# Fitting a nanobody to a helix-turn-helix regulator

The starting design is a nanobody that sits with its binding loops and part of its framework against a helix-turn-helix transcriptional regulator from Bacillales. All structures and outcomes here are computed, and none is confirmed by experiment.

Target: MMNEYCDAVIKNSTRHLSPVVKKAVDYIHLHLDHSLSLNEIAAILHVNSSHLSRKFKQDMNMTIIDYINQRRVEEAKLYLQRGNISITEIAFMVGFNDLNYFTRVFKKFTSFTPSQYMKSEQDI

Starting nanobody: EVQLVESGGGLVQPGGSLRLSCAASGYAVSEMKVGWYRQAPGKGREFVAAIRRDGNTLYADSVKGRFTISRDNSKNTVYLQMNSLRAEDTAVYYCAARIRGELGKSYWGQGTQVTVSS

Predicted structure:
């Protein structure tokens, strides 16, 4: 699973991503659980934030914030499946600072609240 | 091998203070998500506080304003400063760490006893 996912992302990265977007993706993956912002990433990459925002959306077909949130949600799912950590703690561990925001983002990408998702995993 | 060792527990009067230490070896504490948990006799283990790699912190409602988690990278140690202690804070306190790329795996210390005397 992980290797096939990584292969797909790498393949898409090398063919269709500008260098600045590839660097942004690499930085996001390494620091996913940090407080991240467009301005911070742009500063690290020594580029204008508006330029990064436009290039990222162009290359990835989603905003950089949506990409960060999507990756955090995927990691959160793994913690929710284990069931031994509270939803508040999970949100924090994957990089969110606001539980209400995490809940909205999680529902946006999975169609379930984190609580609903955890209950559905417990039935298995 | 990652190891965590808690220290600083003891007997303290209500209203008193203690500082717990969680010394890490085998991995840089700056690269860990570290949490404090506690377990009172006859109860399940409960979350107390956490600090993640970027320095942001989270607290259980029961300890907000009284407890402070912090990290000293030069000593590879995480601390829990506990002020205004109450009888209900009596428990064994554990630190646990999680490392990026090891999802679902936690490293646990052996625990340190905190007793708040009546």
């Amino acid at each position: 699973m992980m290797n096939e996912y990584c292969d797909a992302v790498i393949k898409n990265s090398t063919r269709h991503l500008s260098p600045v977007v590839k660097k942004a993706v690499d930085y996001i993956h390494l620091h996913l659980d940090h407080s991240l912002s467009l301005n911070e990433i742009a500063a690290i990459l020594h580029v204008n934030s508006s330029h990064l925002s436009r290039k990222f959306k162009q290359d990835m077909n989603m905003t950089i914030i949506d990409y960060i949130n999507q990756r955090r949600v995927e990691e959160a799912k793994l913690y929710l499946q284990r069931g031994n950590i509270s939803i508040t703690e999970i949100a924090f561990m994957v990089g969110f600072n606001d539980l209400n925001y995490f809940t909205r983002v999680f529902k946006k990408f999975t169609s379930f609240t984190p609580s609903q998702y955890m209950k559905s995993e417990q039935d298995i | 091998e990652v190891q965590l060792v808690e220290s600083g527990g003891g007997l303290v009067q209500p209203g008193g203070s203690l500082r717990l230490s969680c010394a890490a070896s085998g991995y840089a504490v700056s690269e860990m998500k570290v949490g404090w948990y506690r377990q009172a006799p006859g109860k399940g283990r409960e979350f107390v506080a956490a600090i993640r790699r970027d320095g942001n912190t989270l607290y259980a409602d029961s300890v907000k304003g009284r407890f402070t988690i912090s990290r000293d990278n030069s000593k590879n140690t995480v601390y829990l400063q506990m002020n205004s202690l109450r009888a209900e804070d009596t428990a064994v306190y554990y630190c646990a760490a999680r490392i990026r790329g090891e999802l679902g795996k936690s490293y646990w210390g052996q625990g340190t006893q905190v007793t708040v005397s009546s």

Numbering runs sequentially along each chain, without an antibody scheme.

In the binder's CDR2 loop, R52, R53, D54 and N56 make polar contacts around the target's D33–S35 loop, while A50 and L58 rest against target F92. Framework residues Y37 and F47 meet target E89. In CDR1, K33 pairs with target D33 and E75. In CDR3, R100 touches target L30, and L103 lies along the target helix bearing E75, L78 and Y79.

Each candidate makes one swap in the parent, the best binder design so far.

## CDR3 and the helix it faces

Problem: Should G104L be considered a gain-of-binding swap?

Solution: Yes, it is predicted to gain binding. Glycine only grazes target Y79 and R82, whereas leucine settles against L78 and R82. The added nonpolar contact probably outweighs the salt bridge that binder K33 loses with target E75. This candidate becomes the parent.

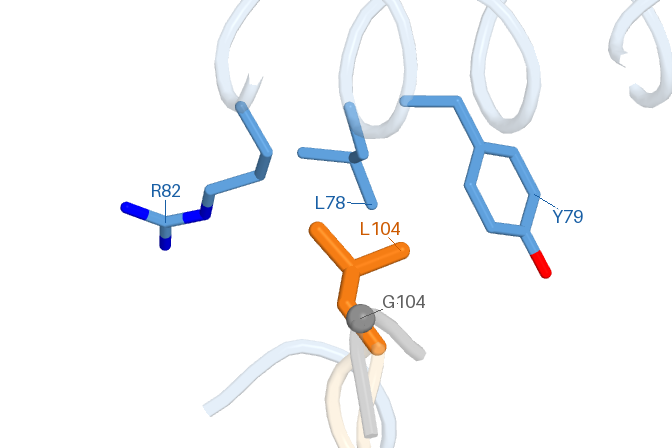
G104L beside target L78, Y79 and R82, with the old side chain gray, the new one orange and target residues blue. Each close-up shows one of several predicted models, with close polar atoms joined by dashes; only those that persist from model to model count as bonds in the text.

## CDR2 and CDR1 at the target's loops

Problem: Could R52H give the binder a tighter hold on the target?

Solution: No, the predicted hold is far looser. The parent's arginine hydrogen-bonds to target N97 and the backbone of D33, F92 and F96, and lies against F92 and G95. The candidate cannot be placed reliably, but histidine is probably too short to span these partners. R52 stays.

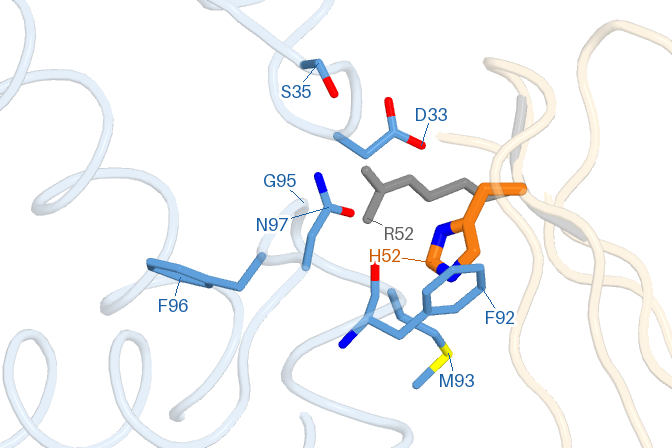
R52H laid onto the parent's pose, near target D33, F92, G95, F96 and N97.

Problem: How does R52K alter the way the binder recognises the target?

Solution: Predicted recognition worsens greatly, and no dependable pose emerges. Lysine keeps the positive charge, so this position seems to need more: arginine's flat guanidinium group, which donates hydrogen bonds in several directions. The parent stands.

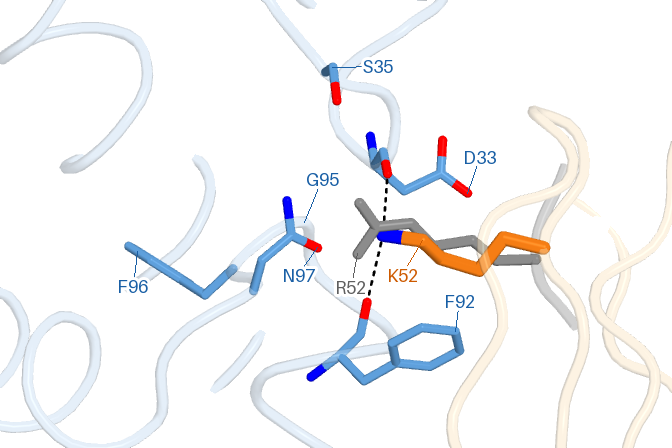
R52K among target D33, S35, F92, G95, F96 and N97.

Problem: Does K33E leave binding unchanged?

Solution: No, predicted binding goes up. The lysine forms a salt bridge with target D33, touches M93 and hydrogen-bonds to its backbone, while glutamate merely brushes target F92 and M93. Elsewhere, however, binder R100 gains a salt bridge with target E75. Reversing the charge may help R100 settle there, repaying the lost contacts. K33E is carried forward with G104L.

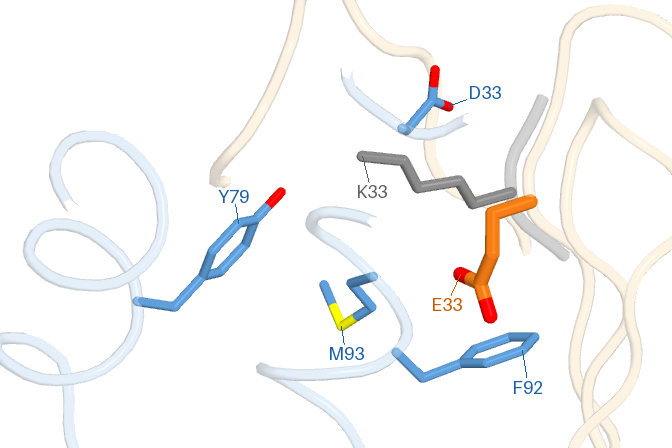
K33E with target D33, Y79, F92 and M93.

## Along CDR2, between target F92 and H34

Problem: Is L58E a gain-of-binding swap?

Solution: No, it is predicted to lose binding heavily. Leucine covers T88, E89 and F92 on a target helix. The candidate has no trustworthy pose, though a negative charge plausibly fits poorly beside a phenyl ring and another glutamate. The swap is dropped.

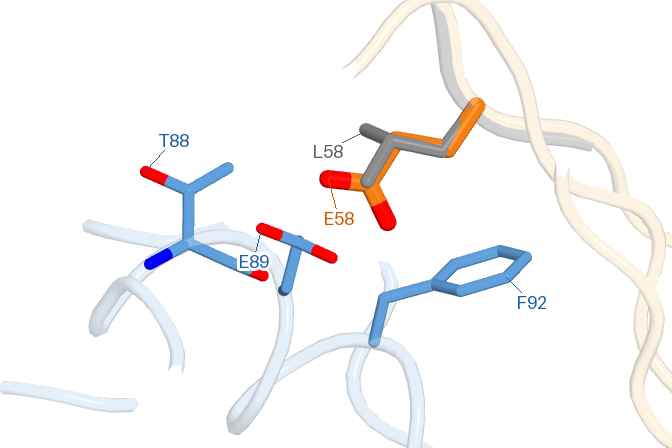
L58E overlaid on the parent's pose, beside target T88, E89 and F92.

Problem: Could L58Y tighten the binder's hold?

Solution: No, a much looser hold is expected. Tyrosine could in principle stack on target F92, yet the candidate's placement is uncertain. Its large, rigid ring may not fit the space that leucine fills. L58 remains.

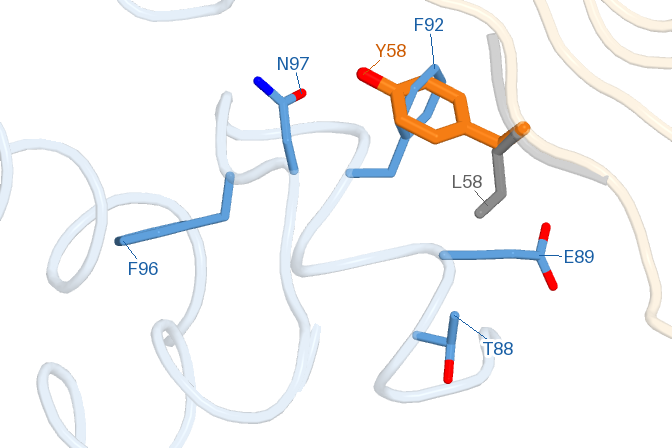
L58Y laid onto the parent's pose, with target T88, E89, F92, F96 and N97.

Problem: How does R53L affect recognition of the target?

Solution: Modelled recognition becomes far worse. Arginine pairs with target D33, hydrogen-bonds to the L30 backbone and leans on H34. Leucine can supply neither polar interaction, which may be why no convincing pose appears. The parent keeps R53.

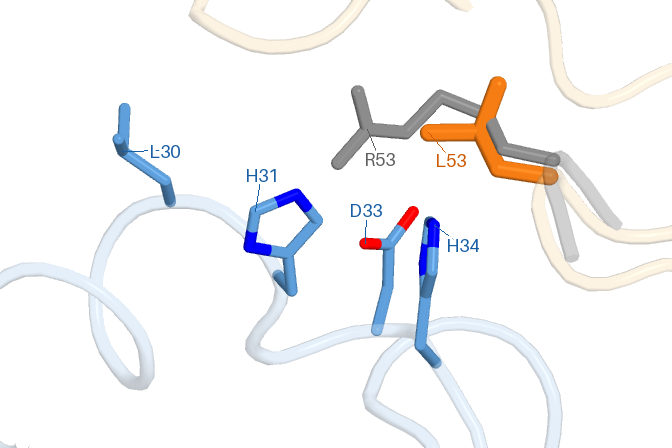
R53L overlaid on the parent's pose, near target L30, H31, D33 and H34.

Problem: Does L58K leave binding as it is?

Solution: No, computed binding falls steeply. Lysine still touches target F92 but gives up leucine's contacts with T88 and E89, and forms no salt bridge with the latter. A new hydrogen bond from binder R100 to the target's H29 backbone apparently cannot compensate. The swap is set aside.

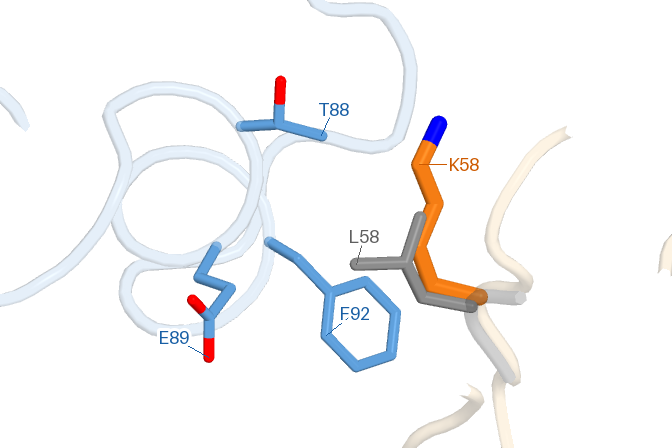
L58K beside target T88, E89 and F92.

Problem: Should N56T count as a gain-of-binding swap?

Solution: No, the prediction is a large loss. Asparagine's hydrogen bond to target S35 gives way to threonine's contact with F92. Binder Y37 gains packing against target E89, while the backbone of binder L103 loses a hydrogen bond to target Y79. The branched threonine may shift how the whole nanobody sits. N56 stays.

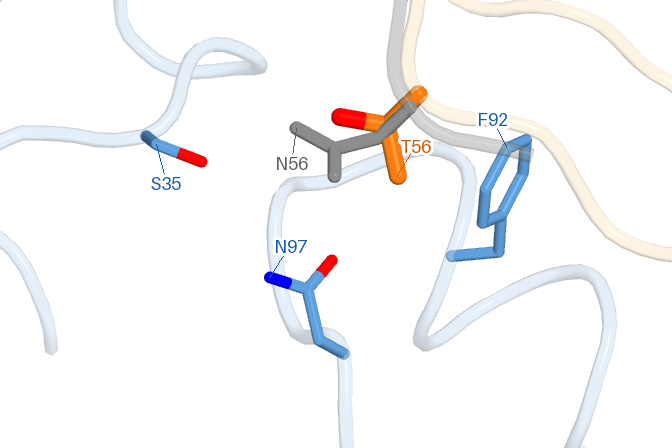
N56T with target S35, F92 and N97.

Problem: Could L58H give a firmer hold?

Solution: No, the modelled hold is far weaker. Histidine keeps leucine's contacts with target T88 and F92 but misses E89. Binder Y37 now presses against that glutamate, and binder L104 loses contact with target Y79. Together, the swaps at position 58 suggest that both leucine's shape and its nonpolar character matter. The parent is retained.

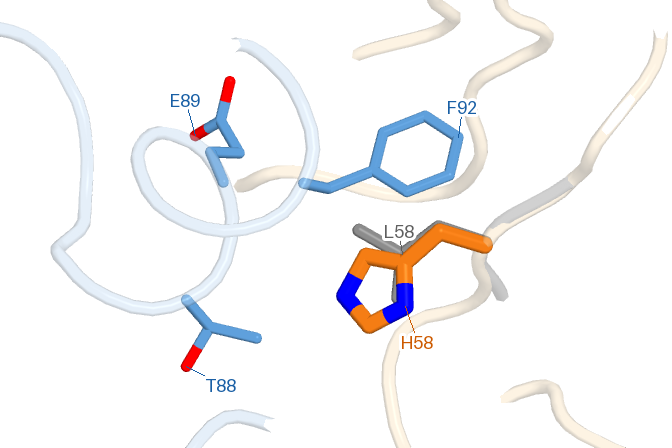
L58H beside target T88, E89 and F92.

## Across the CDR3 loop

Problem: How does L104S change recognition?

Solution: Recognition is predicted to worsen. In this parent, leucine rests on target L78, Y79 and R82, whereas serine scarcely reaches R82. Binder L103 also loses its hydrogen bond to target Y79, although binder R100 gains one to the target's H29 backbone. Like glycine, serine seems too small to cover this helix face. L104 stays.

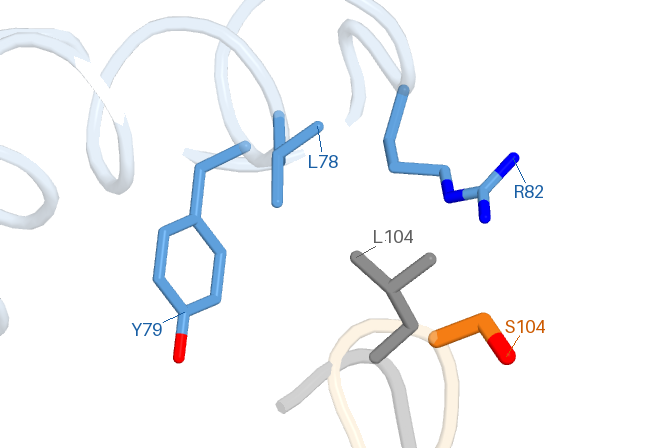
L104S beside target L78, Y79 and R82.

Problem: Does R100L leave binding unchanged?

Solution: No, predicted binding goes down. Leucine preserves the contact with target D33, which binder R52 now also lies against, but it cannot form arginine's salt bridge with target E75. That loss probably contributes, as may the broken hydrogen bond between binder L103 and target Y79. R100 is kept.

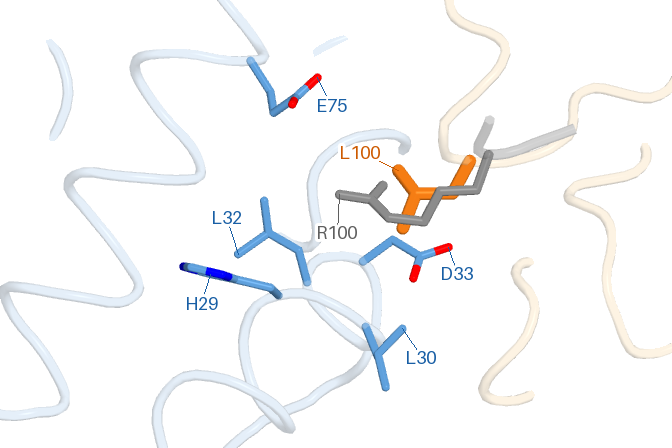
R100L among target H29, L30, L32, D33 and E75.

Problem: Should R98Y be considered a gain-of-binding swap?

Solution: No, it is expected to lose binding. Both side chains lie against target M93, so the local contacts do not explain the difference. Binder L103 again loses its hydrogen bond to target Y79, perhaps because CDR3 shifts. The parent stands.

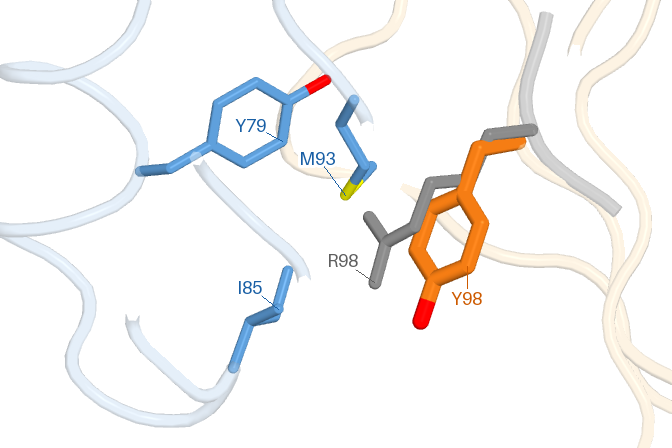
R98Y with target Y79, I85 and M93.

Problem: Could G101S give the binder a tighter hold?

Solution: Yes, the predicted hold is tighter. Neither residue touches the target consistently, so the contacts offer no explanation. Serine allows fewer backbone shapes than glycine and might steady the loop. G101S joins the parent.

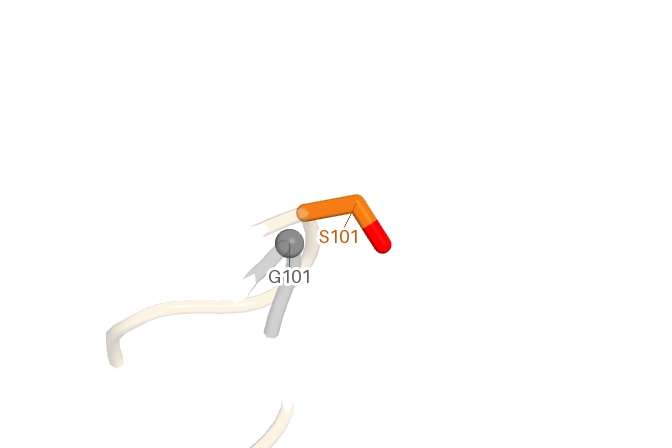
G101S, with no target residue close enough to be drawn.

Problem: How does S106A alter recognition?

Solution: Predicted recognition is essentially unchanged. Neither serine nor alanine makes lasting contact with the target, and the hydroxyl appears to matter little. The swap is not carried forward.

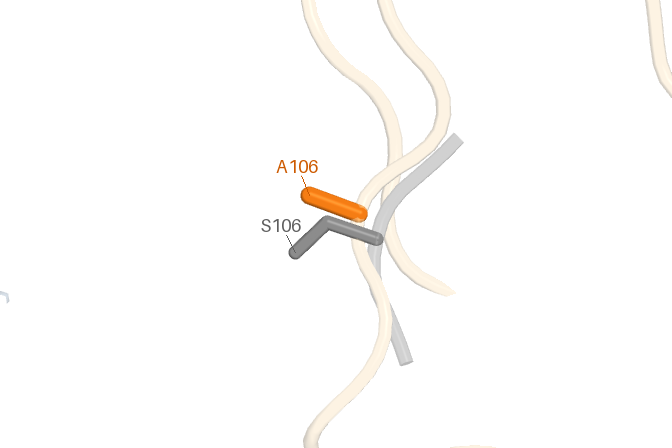
S106A, with no target residue near enough to show.

## CDR2 beside target D33

Problem: Does R53W leave binding as it is?

Solution: No, predicted binding drops sharply, and the candidate cannot be positioned with confidence. Tryptophan offers a broad surface, but cannot reproduce arginine's salt bridge to target D33 alongside the hydrogen bond to the L30 backbone. As with leucine here, hydrophobic bulk seems a poor substitute. R53 stays.

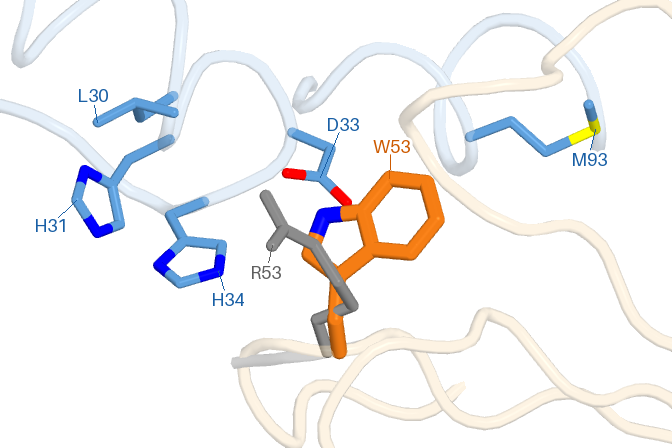
R53W laid onto the parent's pose, near target L30, H31, D33, H34 and M93.

## The whole interface

The best design combines K33E, G101S and G104L. It has a confidently modelled interface and is predicted to bind far better than the start.

Final nanobody: EVQLVESGGGLVQPGGSLRLSCAASGYAVSEMEVGWYRQAPGKGREFVAAIRRDGNTLYADSVKGRFTISRDNSKNTVYLQMNSLRAEDTAVYYCAARIRSELLKSYWGQGTQVTVSS

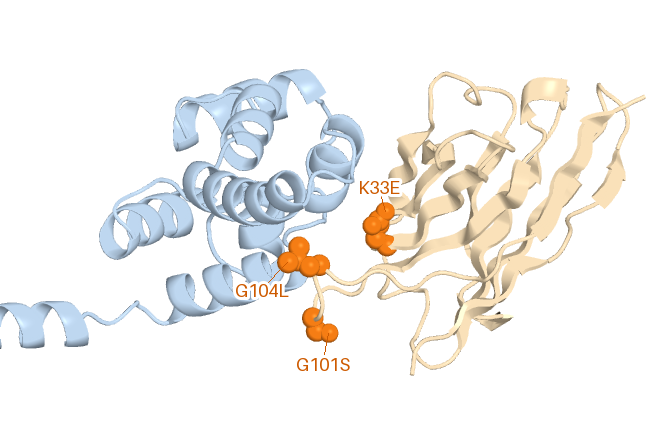
The final complex, with the target pale blue, the binder pale orange and the side chains changed by K33E, G101S and G104L as orange spheres.

The predictions favor a binder anchored by CDR2 arginines: R52 bridging the target's loops, largely through their backbone, and R53 pairing with target D33. They favor asparagine over threonine at binder position 56, and leucine at 58 against target T88, E89 and F92. Binder Y37, F47, A50 and D54 also make contact, but no swap tests them.

In CDR3, the predictions favor arginine at 98 beside target M93, arginine at 100 for target E75, and a nonpolar leucine at 104 over target L78, Y79 and R82. Glutamate at binder position 33 and serine at 101 appear to help indirectly.

The changes to avoid, on these predictions, are replacing those arginines (even with lysine at 52), putting a charged or aromatic side chain at 58, and shrinking the leucine at 104.